# Mutations in a minibinder designed against valine–tRNA ligase

The target is valine–tRNA ligase.

Target sequence: MLQKNYDREIEKKWQKQWADEHIYRFDEKDSVRPIYSIDTPPPFTSGELHMGHVLSYSFIDFAARYKRMRGFNVFYPQGWDSQGFPTEVKVEKKFGRLPPVQFREKCVEWTREFIARMKQQMTEMGFSPDWRYEYITMEPSYHRKVQISLIKMYKEKLVYRAK

Starting binder: GSEYIMSDDEAEIIRELGEFLLEAAEAVEEEDPALAEALTALGEALIESAKKKVIDFKVIVYVKYFMRGLSQKKDPVEGARAGLSSAEAALNH

Co-folded model of the target and the binder:
Amino acid sequence: MLQKNYDREIEKKWQKQWADEHIYRFDEKDSVRPIYSIDTPPPFTSGELHMGHVLSYSFIDFAARYKRMRGFNVFYPQGWDSQGFPTEVKVEKKFGRLPPVQFREKCVEWTREFIARMKQQMTEMGFSPDWRYEYITMEPSYHRKVQISLIKMYKEKLVYRAK
Amino acid sequence: GSEYIMSDDEAEIIRELGEFLLEAAEAVEEEDPALAEALTALGEALIESAKKKVIDFKVIVYVKYFMRGLSQKKDPVEGARAGLSSAEAALNH
């Protein structure tokens, strides 16, 4: 009897937790729920995601989804490492030597194209980052997003860092 | 290879998820015993993988599709059914 009655009450608690976790968004104004913050090294934008990225990022997504279901306020940004040298190597290999202005334009185009490809790959594979906090290293908006994230982490205390 | 060697942090994530699935299995046992059996099997496999810090690639794919289906439904029983269905379809079984 106790176990059977608890099965129904456990189901009701489960339903509430799942409903609360159906959105991927970090709630910046929520001071009640514990924060679970994810900080993963972003992939280089010089190429597409490889299987190692996909496998490692899958575990991060498991943690994010699990913690949301357990009532955590989850901060799960997705970044892209736009370091110039790896892209420059790829662009030079594909297009040869170009005049400086044209070369820079090709590097920007390359970066934008691979960000779009990798984001599409993650979306199709069902990864659940909060895309409002998407960031690209070495852009002005990246500094602002990083500053906001660091301030929130200091105020809410870091909980988890993925390697 | 078909096996992935997990870090300590990855193994802990998998262990916690496995224990969560065992709790879910207990909660649905009377309503849907077949679902409870499937959740138990998955939960036990995840806990065992976490102990070894080694996980089969197919299990990672299975869990990925399961978690996606589970997270997209308000009703947890419906979510678990959708999750298992999606995961089975992903492995063509």

All structures here are predicted, and every ranking derives from how the modelled interface is judged, with nothing measured.

## Around target F59 and F62

The binder mutant Y4F+D9N+I60L ranks far lower than the starting design. In the starting complex, binder Y4 and I60 both lie against target L55 and F59, while D9 only grazes target R161. The mutations look mild, removing a hydroxyl, removing a charge and moving a side-chain branch, yet the mutant cannot be placed reliably on the target. The old contacts do not explain so large a drop.

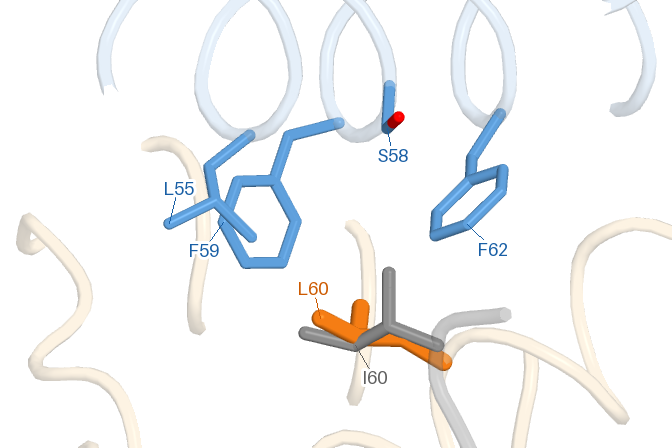
Binder I60L near target L55, S58, F59 and F62, with the old side chain gray, the new one orange and target residues blue, as in all close-ups. Dashes in these pictures mark polar contacts in a single prediction; only those that persist from model to model count as bonds in the text.

I13F+V77Y+A80W also ranks far lower. Binder I13, in helix 1, sits against target F62 and A63, whereas V77 and A80, in helix 4, have no consistent contact with the target. No dependable complex emerges. Three large rings might crowd the interface or disturb the binder's own packing.

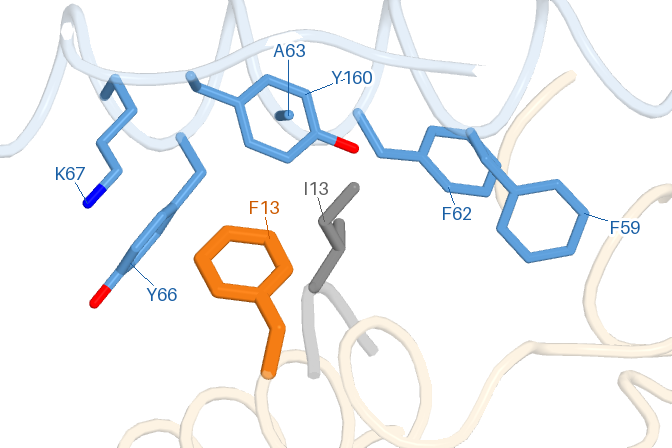
Binder I13F, overlaid on the earlier pose, near target F59, F62, A63 and Y66.

With M6I+D9N+F57H, the design ranks much lower. The binder's loop residue M6 rests on target F59, and F57, in helix 3, covers target M51 and L55. The mutant's position is uncertain, but a more polar histidine and a shorter, branched isoleucine may cover these nonpolar residues less well. D9N again appears in company, so its own effect is unknown.

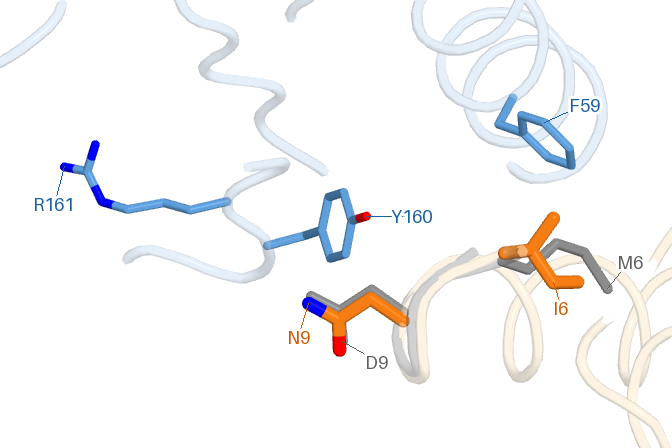
Binder M6I and D9N, overlaid on the earlier pose, near target F59, Y160 and R161.

## Along binder helix 3

A24L+M67D+P76V ranks far below the starting design. Of these binder residues, only M67 regularly touches the target, at R65 and M69. Aspartate could in principle pair with the arginine, but it is short and costly to shield from water. The mutant has no trustworthy pose, so lost nonpolar packing is only one possible cause, alongside the two changes away from the interface.

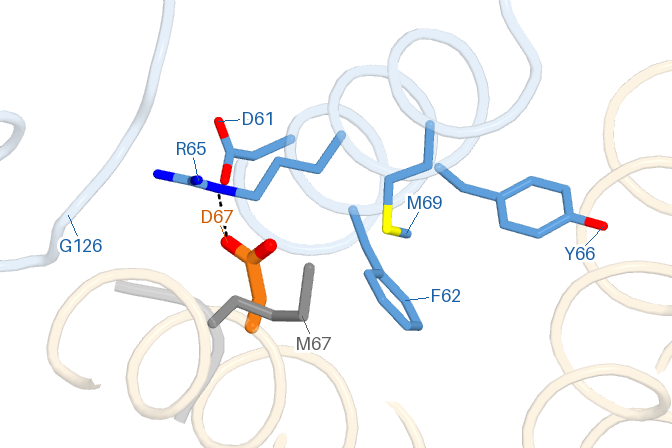
Binder M67D near target F62, R65, Y66 and M69.

E30K+F57Y+K64Y ranks lower. Binder K64 lies along target F62, M125 and F127 and donates a hydrogen bond to the M125 backbone, while E30 makes no steady contact. A rigid tyrosine may be hard to fit at 64, and F57Y adds a hydroxyl near nonpolar target M51 and L55. The prediction is too uncertain to show either effect.

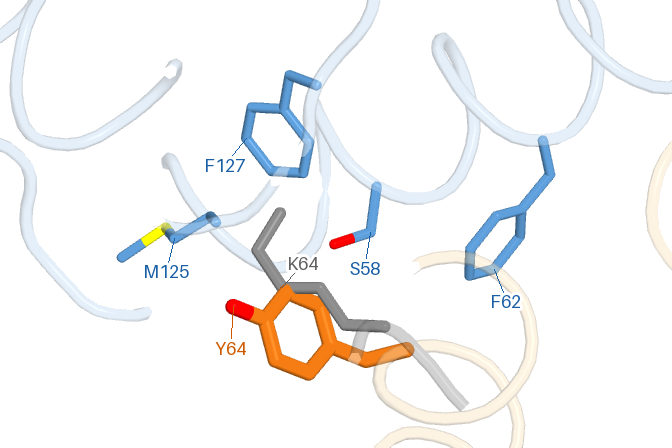
Binder K64Y near target S58, F62, M125 and F127.

The pair S71E+S85A ranks much lower. Binder S71 hydrogen-bonds to target R65, and S85, in helix 4, has no regular target partner. Glutamate would seem a good match for arginine, but the mutant gives no convincing complex. The contacts offer no explanation, and the result applies only to this pair in this sequence.

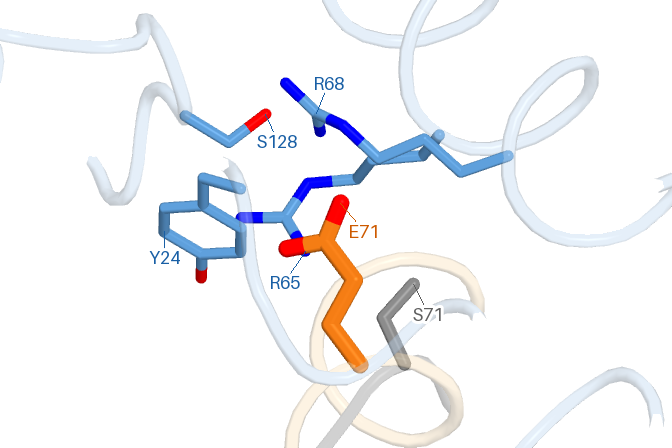
Binder S71E, overlaid on the earlier pose, near target Y24, R65 and R68.

## The binder's N-terminal region and its neighbours

M6W+A27V+E31Y ranks far lower than the starting design. Binder M6 is the only one of the three with a steady target contact, at F59. Tryptophan may be too bulky to replace a flexible methionine there, although the changes at 27 and 31 could also unsettle helix 1. The mutant's placement remains unresolved.

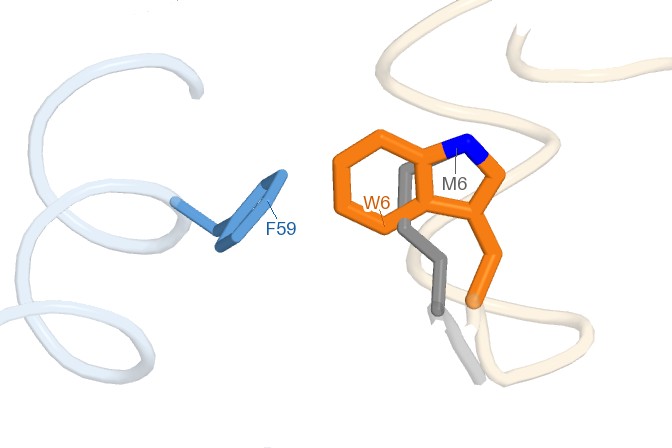
Binder M6W, overlaid on the earlier pose, beside target F59.

I13Q+F57L ranks lower. Both mutations alter nonpolar contacts, those of binder I13 with target F62 and A63 and of binder F57 with target M51 and L55. Glutamine brings a polar amide to the first site and leucine offers less surface at the second. Either could matter, but there is no reliable model of the new contacts.

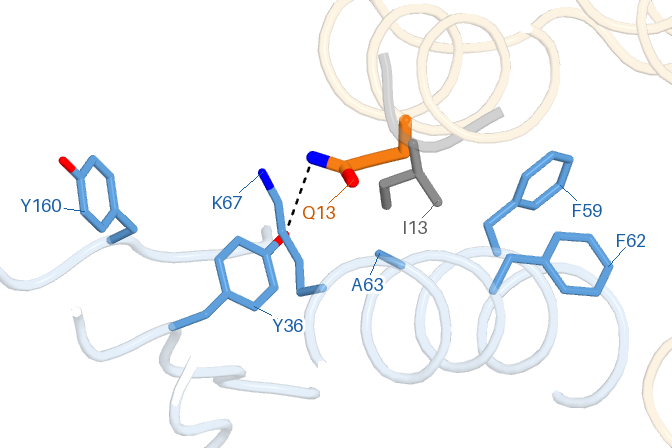
Binder I13Q near target F59, F62 and A63.

For E16F+E30Q+I60E, the design ranks far lower. Binder E16 leans on target Y66, where a phenylalanine seems chemically reasonable, and E30 lies outside the interface. I60E is the more suspect change, since it puts a charge where isoleucine meets target L55 and F59. This remains an inference, because the mutant has no well-defined pose.

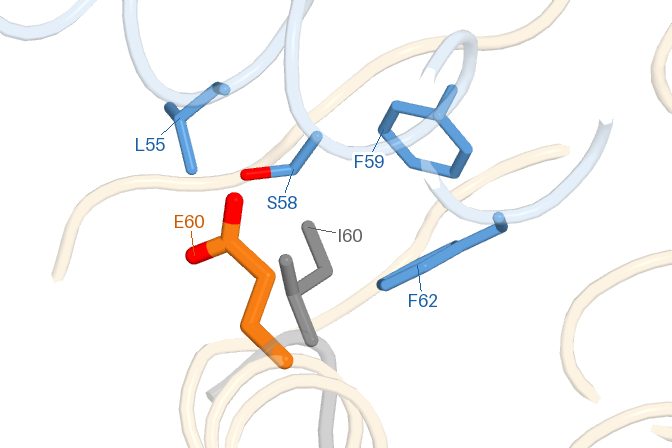
Binder I60E, overlaid on the earlier pose, near target L55, S58, F59 and F62.

E10L+L70V+K73M likewise ranks much lower. Binder E10 touches target F59, L70 rests on target M69, and the loop residue K73 just brushes target W18. Valine has less reach than leucine and is less suited to a helix, which may contribute. Replacing two charged residues with nonpolar ones does not secure a credible complex here.

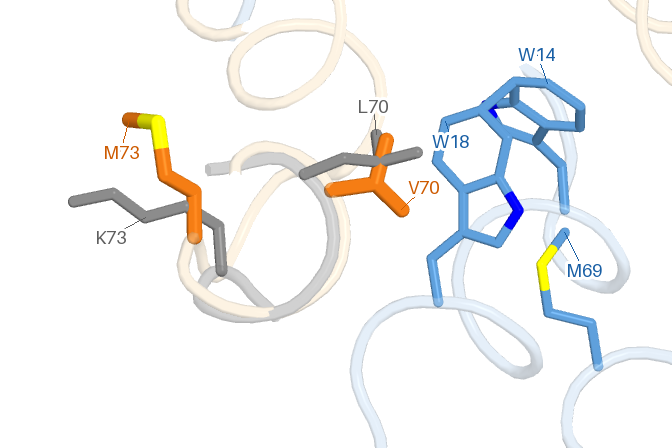
Binder L70V and K73M near target W14, W18 and M69.

I5F+I55V+K58S ranks far lower as well. Binder I55, in strand 2, only skims target F59, and neither I5 nor K58 touches the target consistently. Direct contacts therefore say little about why the predicted pose becomes unreliable. These residues may help support the binder's nearby contact positions, such as Y4 and F57.

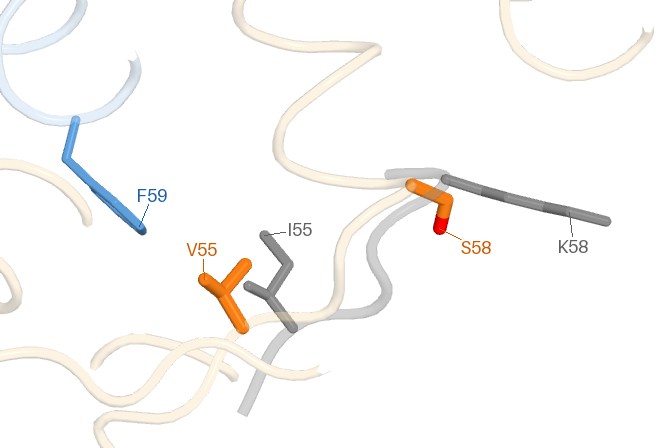
Binder I55V and K58S with target F59.

## Binder helices 1 and 3 facing target F62 and Y66

I13L+E16L+V63L ranks higher and becomes the best design so far. Binder L13 keeps the contacts with target F62 and A63 and also reaches Y66. L16 replaces a charged side chain against that tyrosine, and L63 offers target F62 a larger nonpolar partner than valine. The pose shifts: binder L17 now meets target F62, and binder K64 touches and hydrogen-bonds to target S58. Binder K64 stops packing against target M125, and binder M67 leaves target M69. Better coverage of the two aromatic rings plausibly explains the gain, though no single leucine can be credited.

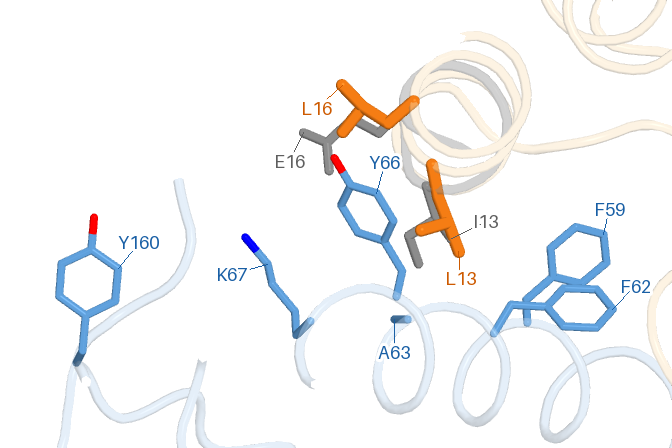
Binder I13L and E16L near target F59, F62, A63 and Y66.

Made on this new background, Y4F+L17G+L70R ranks far lower. Binder L17 spans target F62 and Y66, and glycine removes that side chain while making helix 1 more flexible. L70R puts a charge at the contact with target M69, and Y4F again removes a hydroxyl near target L55 and F59. Any of these might account for the lack of a dependable complex.

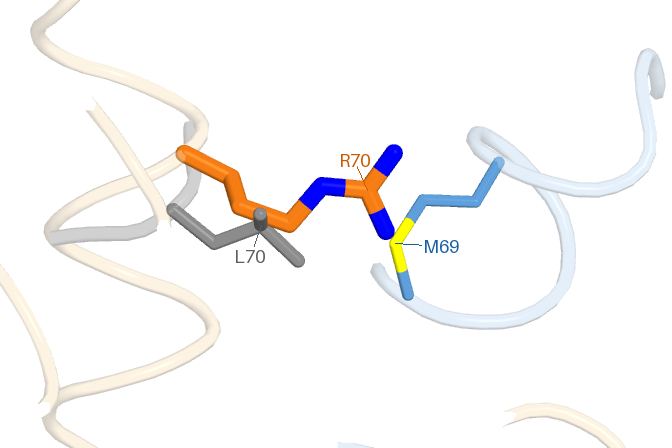
Binder L70R, overlaid on the earlier pose, beside target M69.

M6K+M67N+R68S ranks much lower than the best design so far. It places polar side chains where binder M6 meets target F59 and binder M67 meets target F62 and R65. It also shortens binder R68, which touches target G126 and hydrogen-bonds to the backbone of target E124. The mutant cannot be positioned with confidence, perhaps because several contacts are weakened at once.

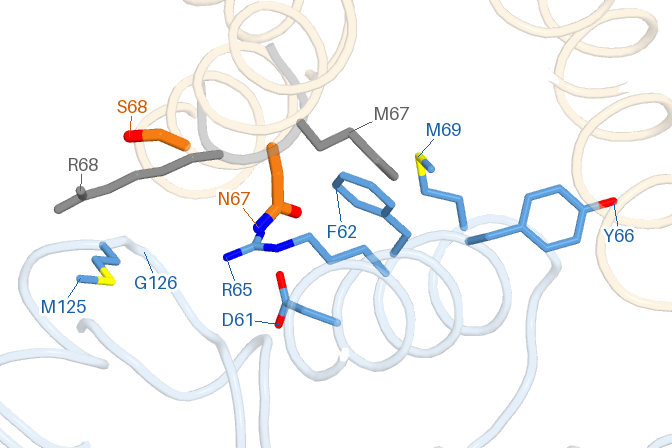
Binder M67N and R68S, overlaid on the earlier pose, near target F62, R65, M125 and G126.

K64S+M67L ranks higher and is carried forward. Binder L67 retains methionine's contacts with target F62 and R65. Binder S64 only lightly touches target S58 and F62, giving up the lysine's hydrogen bonds to target S58 and the M125 backbone. Those bonds thus appear dispensable in the model. Removing a long, charged side chain from beside F62 may help, as may the less flexible leucine, but the two effects are not separated.

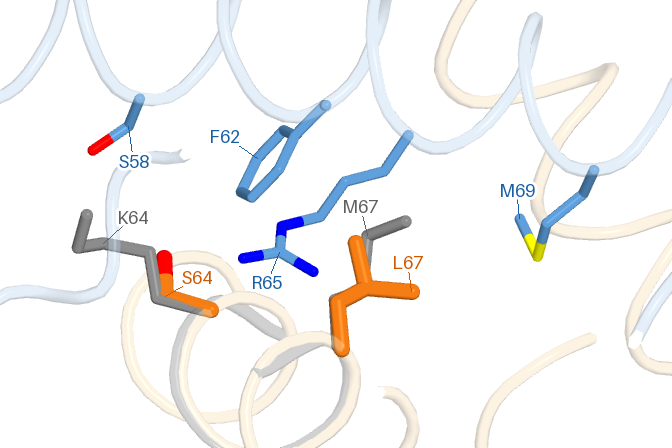
Binder K64S and M67L, with the old binder overlaid on the new pose, near target S58, F62, R65 and M69.

## The charged edges of the site

F20D+I60L+K74F ranks far lower than the best design so far. Binder D20 forms a salt bridge with target R70, replacing the phenylalanine's packing against target M69 and R70. Binder L60 still meets target F59 and F62, and position 74 stays off the interface. The pose shifts, and although binder S64 settles against target F62, binder L17 loses that contact. The salt bridge from binder E23 to target R70 and the hydrogen bond from binder R68 to the target E124 backbone also disappear. The new ion pair seems a poor exchange for these losses, though I60L, present in an earlier low-ranking mutant too, may share responsibility.

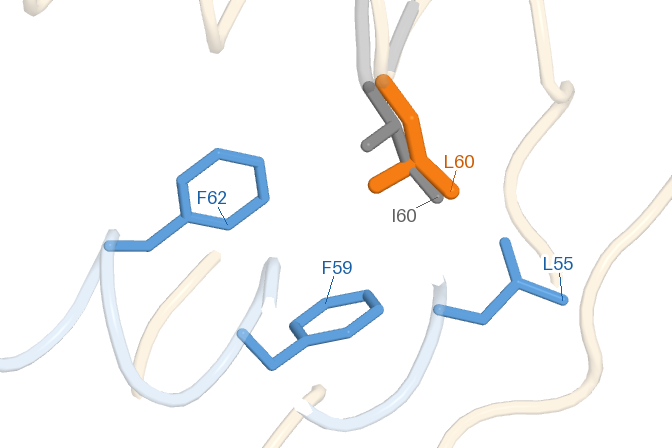
Binder I60L, with the old binder overlaid on the new pose, near target L55, F59 and F62.

L13I+L17I+S71E ranks higher and becomes the best design so far. Binder position 13 returns to isoleucine, keeping target F62 and A63 but releasing Y66, while I17 still spans target F62 and Y66. In place of serine's hydrogen bond to target R65, binder E71 forms salt bridges with target R65 and R68 and packs against both, as well as target I23 and M69. Binder R68 now lies against target R65 and binder L70 against target M69, whereas binder L67 loses target R65 and binder R68 loses its bond to the target E124 backbone. The paired charges are an attractive explanation, but S71E ranked far lower with S85A in the starting design, so any benefit may depend on the surrounding sequence.

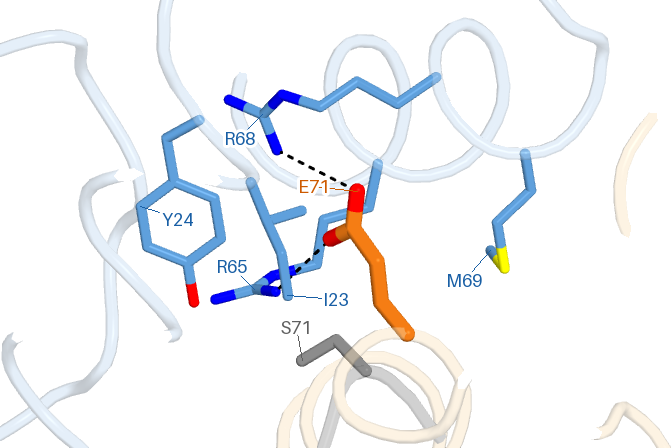
Binder S71E, with the old binder overlaid on the new pose, near target I23, R65, R68 and M69.

D9E+S85A ranks about level with the best design so far and is not kept. The longer side chain at binder position 9 retains its charge and moves its contact from target K163 to Y160, while position 85 remains away from the target. S85A is tolerated here, which argues against blaming it alone for the earlier drop with S71E.

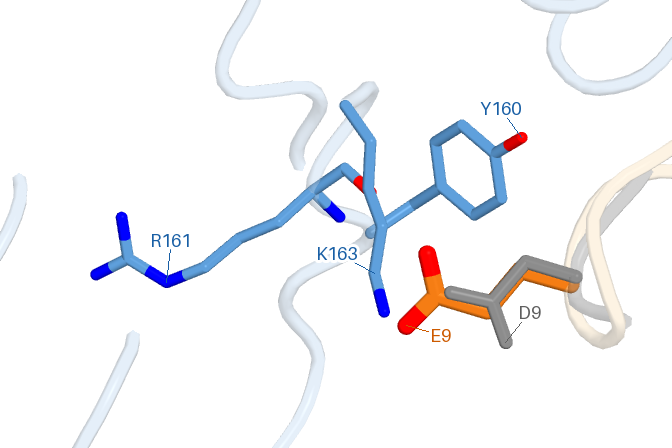
Binder D9E near target Y160, R161 and K163.

## The interface as a whole

The best design overall carries E16L+L17I+V63L+K64S+M67L+S71E relative to the start. It ranks far higher than the starting design, and its interface is predicted with confidence.

Final binder: GSEYIMSDDEAEIIRLIGEFLLEAAEAVEEEDPALAEALTALGEALIESAKKKVIDFKVIVYLSYFLRGLEQKKDPVEGARAGLSSAEAALNH

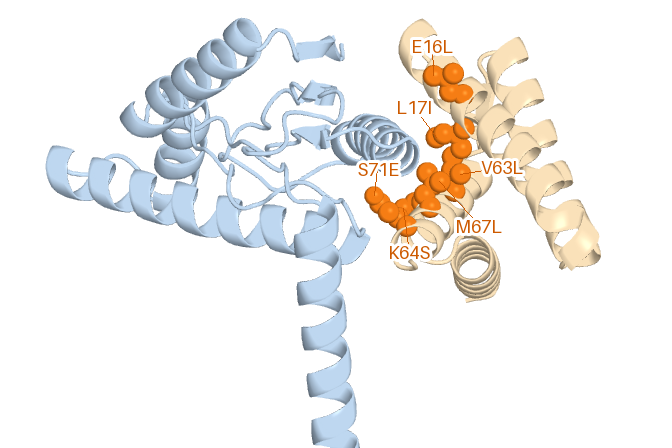
The final complex, with the target pale blue, the binder pale orange and side chains that differ from the start as orange spheres.

The predictions favor a broad nonpolar face over target L55, F59, F62, A63, Y66 and M69. Target F62 is its centre, surrounded by binder I13, I14, I17, I60, L63 and L67, with a small serine at 64. Leucine and isoleucine suit this region, including L16 against target Y66. Binder Y4, M6 and F57 cover the L55 and F59 end, while F20 and L70 cover target M69. All five are worth retaining, as every mutant altering one ranks lower.

At the edge, the models favor acidic residues that reach target arginines while leaving the packing intact: binder E23 for target R70 and, in the final background, binder E71 for target R65 and R68. Binder R68 adds a hydrogen bond to the target M125 backbone.

The predictions argue against charged or polar replacements at binder positions 13, 20, 60, 67 and 70, glycine at 17, and large rings at 6, 13 or 64. Because every mutant combines several mutations, these preferences are inferred from combinations and are not established for any single residue.